A glutamate near the start of a helix marks this site on dihydroneopterin aldolase from Asticcacaulis, placing a negative charge beside a strand whose edge is open to backbone pairing. The binder is a 66-residue miniprotein. Every structure and outcome here is a computed prediction, and none comes from an assay.

Target sequence: MLTGDYTAAVLETIEVHVRCGLHAFEYERPNRLWVSVWQYGRLKPGEFIDYDLMRNAVVAWESQDHVELLETLLDDVMATAFSNPLVLACRARILKPDIFPGTHGAGVEMARYRPGFAPKEFVA

Starting binder: NSLLNKGGLDTIIIRNILDPDFPDPDHPLASLTIRNEGGKITTEFKKSSKGKKTEEEYLELFKKIN

Folding the sequences together gives this model.
Amino acid sequence: MLTGDYTAAVLETIEVHVRCGLHAFEYERPNRLWVSVWQYGRLKPGEFIDYDLMRNAVVAWESQDHVELLETLLDDVMATAFSNPLVLACRARILKPDIFPGTHGAGVEMARYRPGFAPKEFVA
Amino acid sequence: NSLLNKGGLDTIIIRNILDPDFPDPDHPLASLTIRNEGGKITTEFKKSSKGKKTEEEYLELFKKIN
């Protein structure tokens, strides 16, 4: 996500079961999601990005009402990330391994810079 | 697409169709990448040799990823 010296706080592959999606079968039971989040910053000594705030936000999806679009969940990740002023860029990935039963899994990834940050350092 | 029109935010969205036996988003059967860079939107479709559907068939699957 960033070039030069940077720090990444990484949550890799959290499994959650979330009421989400627009297909009729998706309203019958939660989707199994695999979620990964990378939060990037340029940190001074003594600074850190605490990924527990993000982990708690993702786990909280299991208790919410049905959300139709993965983009809504990805927007929640971005809002959570940028609530910490140390985070300059965020990459998030959600997999639905069971979305096309017996045929295919699917994934969506979103990457975003903090509003107002210099985009020429953006490397997806 | 509401994510692509979020006030000029630099955003990359990648939609992946995965082998269910090996669901590795770094090696998808097909991917559709959408970039919004300063309001300029570009798209790119890629298909691996393992992907057995046509581009049109994969594009229809991408529409069903919610």
């Amino acid at each position: 996500m960033l070039t030069g010296d940077y720090t990444a706080a990484v949550l890799e592959t959290i499994e959650v079961h979330v009421r989400c999606g627009l297909h009729a079968f998706e309203y019958e039971r939660p989707n199994r999601l695999w979620v990964s989040v990378w939060q990037y910053g340029r940190l001074k000594p003594g600074e850190f990005i605490d990924y527990d705030l993000m982990r708690n936000a993702v786990v909280a999806w299991e208790s919410q009402d049905h959300v139709e679009l993965l983009e809504t969940l990805l927007d929640d990740v971005m809002a959570t990330a940028f609530s910490n002023p140390l985070v300059l860029a965020c990459r998030a990935r959600i997999l639905k391994p069971d979305i096309f039963p017996g045929t295919h899994g699917a994934g969506v990834e979103m990457a975003r810079y903090r509003p107002g940050f210099a985009p020429k350092e953006f490397v997806a | 697409n509401s994510l692509l029109n979020k006030g000029g935010l630099d955003t990359i969205i990648i939609r992946n169709i995965l082998d269910p036996d090996f669901p590795d988003p770094d090696h998808p059967l097909a991917s559709l990448t959408i970039r919004n860079e300063g309001g300029k939107i570009t798209t790119e479709f890629k298909k691996s040799s393992k992907g057995k559907k046509t581009e049109e068939e994969y594009l229809e699957l991408f529409k069903k990823i919610n």

The binder's first strand runs antiparallel to the target's Gly107 to Tyr113, and binder Arg15 forms a salt bridge with that glutamate, Glu71. The binder's C-terminal end rests against target Leu22, His23, Leu70 and Phe100. Each variant is compared with the parent sequence, meaning the best design up to that point. Changes always refer to binder residues.

## Binder position 15

Arg15Tyr, in the first strand, has a large positive predicted effect. The salt bridge to target Glu71 gives way to a hydrogen bond, and the tyrosine lies against both Glu71 and Val108. An aromatic ring with a hydroxyl probably suits this mix of polar and nonpolar surface better than a flexible cation does. Binder Asn66 also gains hydrogen bonds to target Leu22, Leu70 and Glu71. This variant becomes the parent sequence.

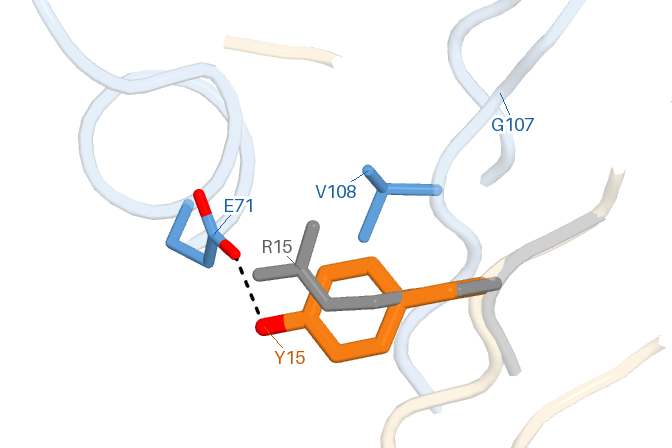
Arg15Tyr, with the old side chain in gray, the new one in orange, and target Glu71, Gly107 and Val108 in blue. Dashes in these pictures mark polar contacts in a single prediction; a bond that most other predictions lack is treated as absent in the text.

## Binder positions 13 and 17

For Ile13Val with Ile17Arg, both in the first strand, the predicted effect is strongly negative. In the parent sequence, Ile13 contacts target Met110 and Ile17 contacts target His104. The variant cannot be placed reliably on the target, so its contacts are unknown. Putting a charge where a hydrophobic side chain met the histidine may be costly, but the two changes cannot be separated. Neither is kept.

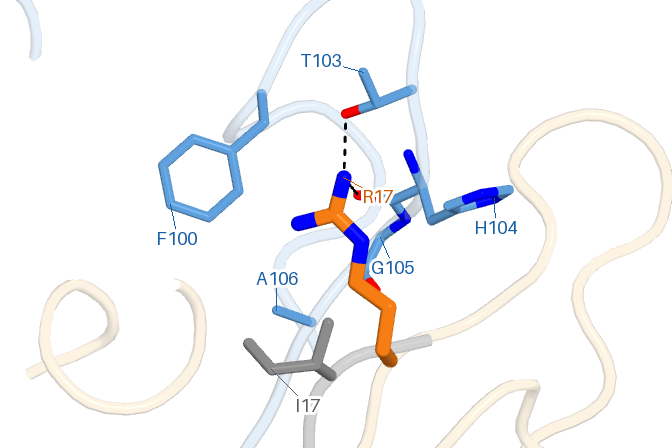
Ile17Arg near target Phe100, Thr103, His104, Gly105 and Ala106.

## Binder positions 12 and 13

Combining Ile12Leu and Ile13Lys in the same strand gives a negative predicted effect. Leu12 keeps the backbone hydrogen bond to target Ala111 but rests on that alanine instead of Phe122 and Ala124. Lys13 still meets target Met110. Both changes replace a beta-branched residue, a type that favors strands, which might contribute, though the contacts single out neither. The parent sequence stands.

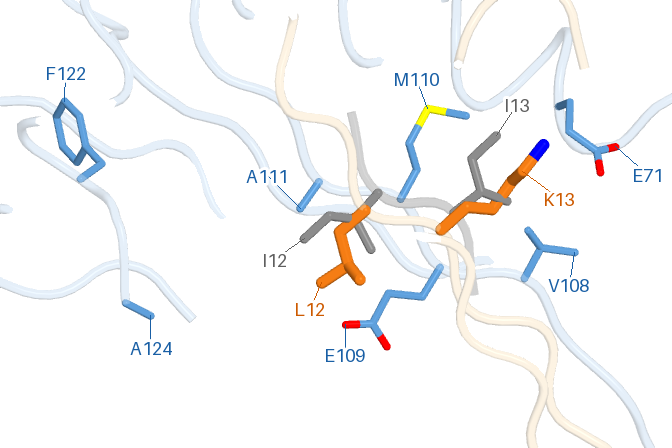
Ile12Leu and Ile13Lys beside target Met110, Ala111, Phe122 and Ala124.

## Binder positions 4, 8 and 9

Leu4Asp, Gly8Asp and Leu9Phe alter the N-terminal loop, and their predicted effect is positive. Position 4 has no lasting contact with the target before or after. Gly8 only grazes target Ala118, whereas Asp8 rests on Pro115. Leu9 brushes target Tyr113, while Phe9 reaches Phe82, Arg112, Tyr113 and Arg114. Aromatic rings sit well against other rings and arginines, but the gain belongs to the three changes as a group. All are carried forward.

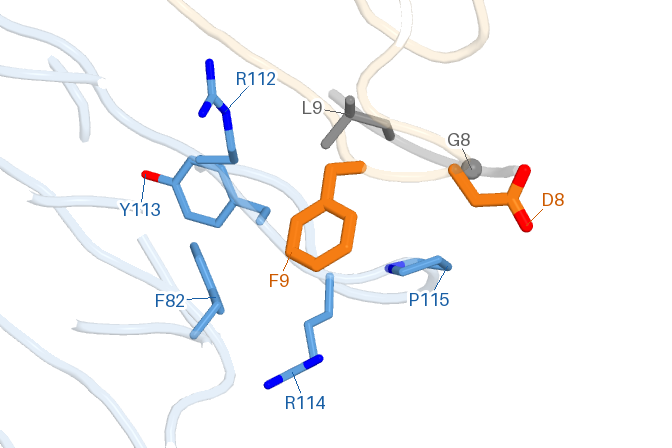
Leu9Phe and Gly8Asp with target Phe82, Arg112, Tyr113, Arg114 and Pro115.

## Binder positions 14 and 16

The first-strand pair Ile14Arg and Asn16Phe has a positive predicted effect. Both positions keep their backbone hydrogen bonds, to target Glu109 and Gly107 respectively. Arg14 adds a salt bridge to Glu109, although it comes close to the like charges of target Arg91 and Arg93. Phe16 spreads over target Arg93, Leu95 and Ala106 to Val108, while binder Leu18 leaves Ala106 and Pro25 leaves Leu95. Charge pairing and nonpolar burial could each help, and both changes enter the parent sequence.

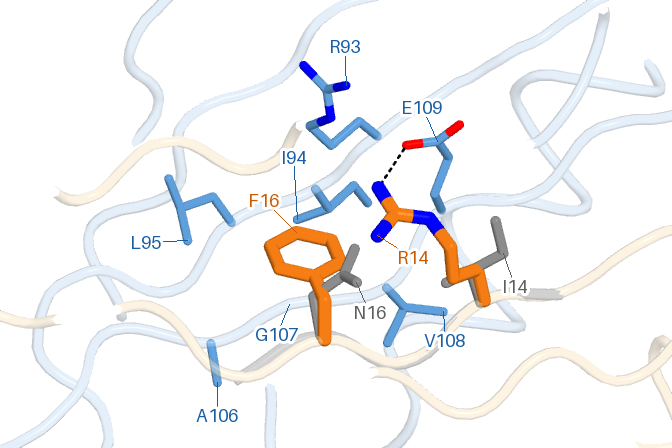
Asn16Phe and Ile14Arg over target Arg93, Leu95, Ala106, Gly107, Val108 and Glu109.

## Binder positions 9, 20 and 66

With the loop changes Phe9Ile, Pro20Leu and Asn66His, the predicted effect is negative. Ile9 retains only target Arg112 from the phenylalanine's patch. Leu20 adds target Gly102 to the proline's contact with Thr103. His66 stays against target Leu22 and Leu69 and bonds to the Leu70 backbone, but lacks the asparagine's hydrogen bonds to Leu22 and Glu71. A compact amide may fit that polar spot better, though any of the changes could be responsible. The variant is set aside.

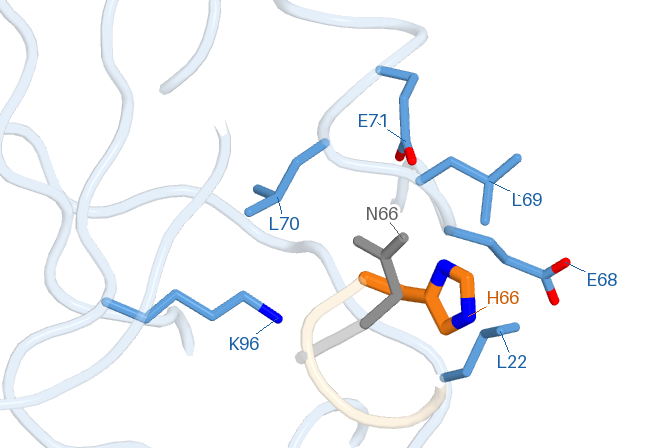
Asn66His among target Leu22, Leu69, Leu70 and Glu71.

## Binder position 46

Lys46Thr, in the third strand, is neutral in its predicted effect. The lysine only skims target Ala124, and the threonine makes no persistent contact. There appears to be little to lose at this edge of the interface, and Lys46 stays.

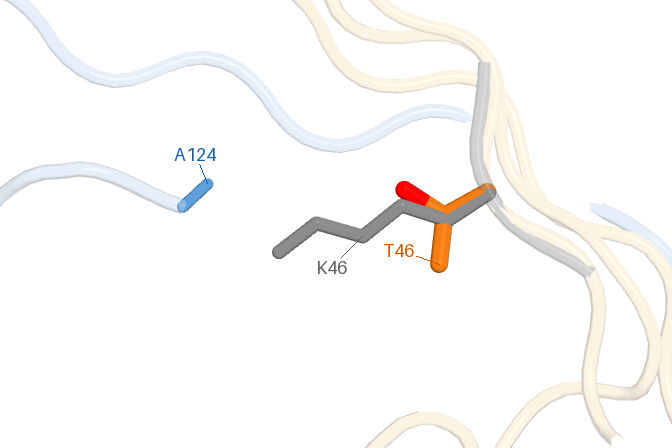
Lys46Thr near target Ala124.

## Binder position 13

The predicted effect of Ile13Gln, in the first strand, is negligible. Isoleucine sits against target Met110, whereas glutamine makes only glancing contact with Glu71, Glu109 and Met110. Binder Ser2 loses its hydrogen bonds to target Glu71 and Asp75, and binder Lys64 settles against His23. Neither the Met110 contact nor the Ser2 bonds seem essential. The parent sequence keeps Ile13.

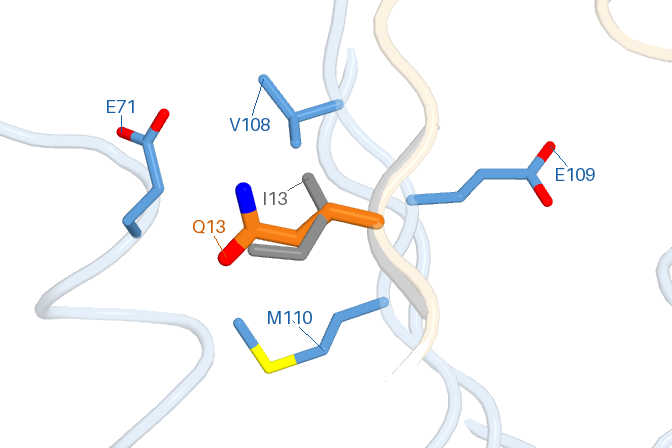
Ile13Gln beside target Glu71, Val108, Glu109 and Met110.

## Binder positions 14, 16 and 37

Arg14Phe and Phe16Trp in the first strand, with Glu37Tyr in the second, produce a large negative predicted effect. Phe14 touches target Glu109 and Ala124 but cannot form the salt bridge. Trp16 contacts target Gly107 and Glu109, abandoning Arg93, Leu95, Ala106 and Val108, perhaps because the bigger ring does not fit there. Tyr37 trades a hydrogen bond to target Tyr113 for contact with Phe122. The backbone pairing at 14 and 16 survives, which points to the side chains without showing which matters most. None is retained.

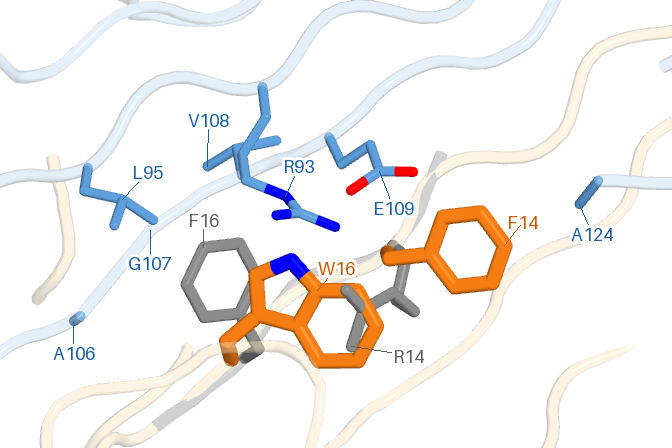
Phe16Trp and Arg14Phe with target Arg93, Leu95, Gly107, Glu109 and Ala124.

## Binder positions 13, 20 and 61

Ile13Trp in the first strand, Pro20Glu in the following loop and Leu61Gln in the helix together have a negative predicted effect. Trp13 still contacts target Met110, and Gln61 still contacts Phe100. Position 20 moves from target Thr103 to Gly102 and gains a hydrogen bond with His104. These contacts do not explain the result. Losing proline's rigidity, or placing a polar amide against Phe100, are possible costs. The parent sequence is unchanged.

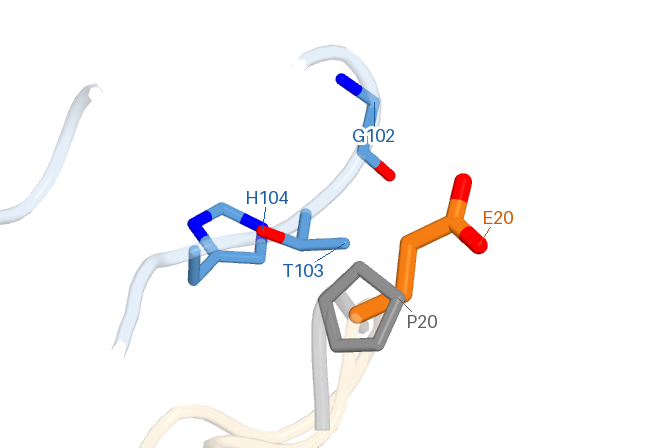
Pro20Glu beside target Gly102, Thr103 and His104.

## Binder positions 8, 9 and 18

For the loop changes Asp8Asn, Phe9Asn and Leu18Val, the predicted effect is about nil. Asn8 draws back from target Pro115, and Asn9 keeps Arg112 and Tyr113 but loses Phe82 and Arg114. Val18 holds the backbone bond to target Gly105 while giving up Leu95 and His104. New contacts, binder Pro23 with target Trp34 and binder Lys53 with target His104, may compensate. Even so, the ring at position 9 looks dispensable in this combination. The variant is not adopted.

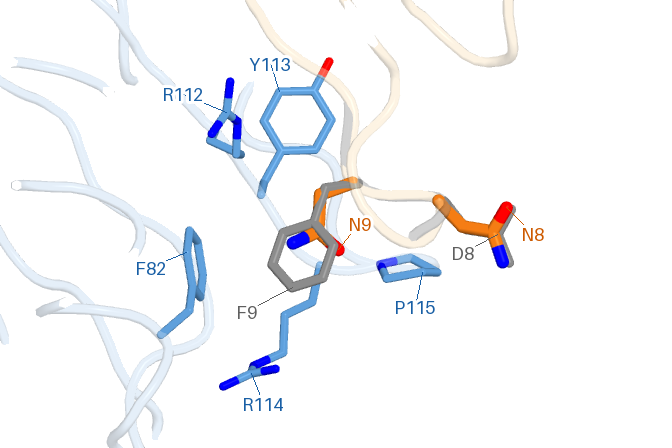
Phe9Asn and Asp8Asn with target Phe82, Arg112, Tyr113, Arg114 and Pro115.

## Binder positions 12, 15 and 25

Ile12Leu and Tyr15Lys in the first strand, plus Pro25Trp in a loop, have a sharply negative predicted effect. No dependable binding arrangement emerges. In the parent sequence, Ile12 lies against target Tyr113, Tyr15 engages Glu71 and Val108, and Pro25 rests on Arg93. Lysine takes position 15 back to a flexible cation, so the earlier arginine comparison makes it a suspect, but the other changes could contribute. All three are dropped.

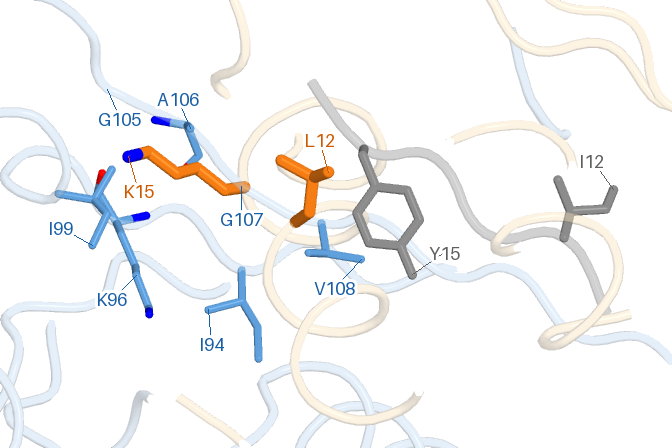
Ile12Leu and Tyr15Lys, with the variant laid onto the earlier design's pose and target Ile94, Lys96, Ile99 and Gly105 to Val108 drawn.

## Binder position 14

On its own, the first-strand change Arg14Trp has a negative predicted effect. Tryptophan keeps the backbone bond and side-chain contact with target Glu109, but the salt bridge is gone. That pairing seems worth more than relief from the like charges of target Arg91 and Arg93. Binder Ser2 also loses hydrogen bonds, though similar losses were tolerated with Ile13Gln. Arg14 remains.

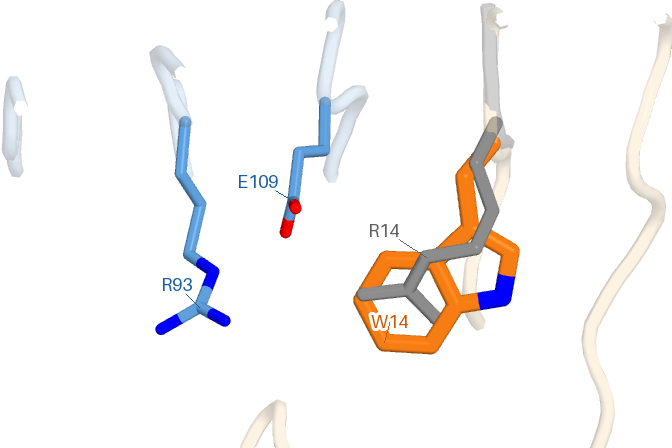
Arg14Trp next to target Arg93 and Glu109.

## Binder positions 6, 14 and 37

When Lys6Ile in the N-terminal loop and Glu37Asp in the second strand accompany Arg14Trp, the predicted effect is negative. The binder shifts on the target, and position 6 moves from target Arg112 to Tyr113. Trp14 reaches target Met110 and Ala111 but again has no salt bridge to Glu109. The shorter Asp37 loses the hydrogen bond to target Tyr113. Since Arg14Trp is unfavorable alone, the cost of the other two is unclear. The parent sequence holds.

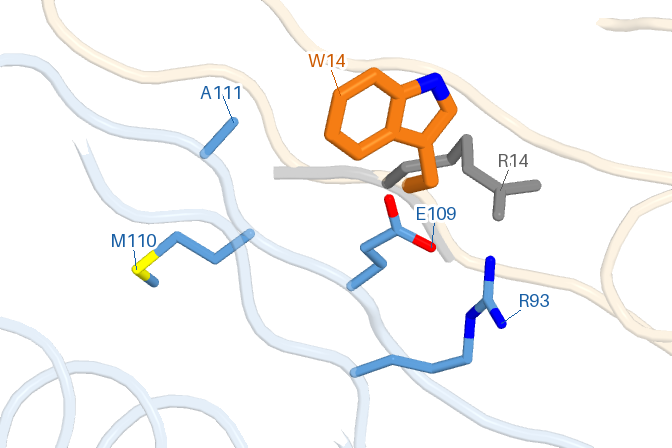
Arg14Trp with target Arg93, Glu109, Met110 and Ala111.

## Binder position 12

Ile12Ala, in the first strand, has no appreciable predicted effect. The backbone bond to target Ala111 persists, and the side chain touches Phe122 in place of Tyr113. This position seems to work mainly through its backbone. Alanine being tolerated also weakens strand preference as an explanation for the Ile12Leu variants. Ile12 is retained.

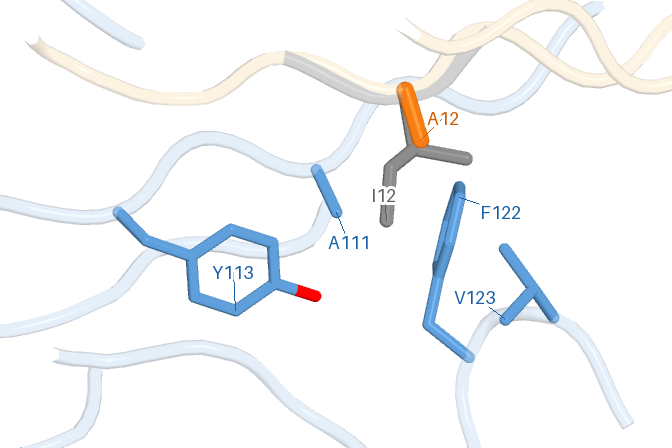
Ile12Ala among target Ala111, Tyr113, Phe122 and Val123.

## Binder position 10

At the start of the first strand, Asp10Tyr is essentially neutral in predicted effect. Both residues pair with the backbone of target Tyr113 and lie against it. The new ring adds target Pro119, while binder Ile12 loses Tyr113, so the exchange may simply even out. The parent sequence keeps Asp10.

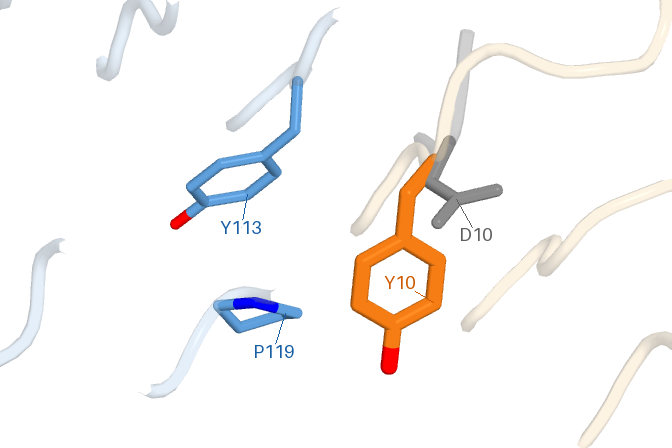
Asp10Tyr beside target Tyr113 and Pro119.

## The resulting design and what the target favors

The best design carries Leu4Asp, Gly8Asp, Leu9Phe, Ile14Arg, Arg15Tyr and Asn16Phe. Their combined predicted effect is strongly positive relative to the start, and the modelled interface is well defined.

Best binder: NSLDNKGDFDTIIRYFILDPDFPDPDHPLASLTIRNEGGKITTEFKKSSKGKKTEEEYLELFKKIN

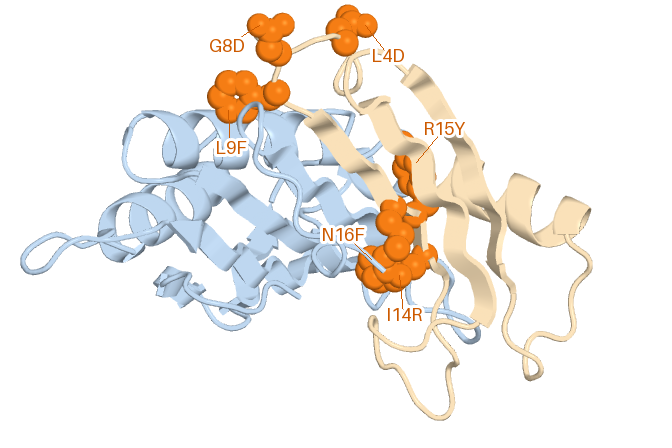
The whole final complex, with the target in pale blue, the binder in pale orange, and side chains that differ from the start as orange spheres.

The predictions favor a binder strand whose positions 10, 12, 14 and 16 pair with the backbone of target Tyr113, Ala111, Glu109 and Gly107, continued by Leu18 at target Gly105. The clearest side-chain preferences lie in the middle. Position 15 favors tyrosine over arginine, hydrogen bonding to target Glu71 while covering Val108. Position 14 favors arginine opposite target Glu109, despite the arginines nearby. Phenylalanine at 16 suits the patch around target Leu95, although it is never tested alone.

Asn66, Pro20, Glu37 and a hydrophobic residue at 17 are worth preserving, on the weaker evidence of grouped changes. Phe9 belongs to a favorable set but does not appear essential. Tyr10, Ala12, Gln13 and Thr46 are each tolerated without gain.

The predictions argue most directly against a flexible cation at 15 and an aromatic ring in place of Arg14. Trp16, Leu12 and Arg17 appear only in unfavorable combinations and call for caution.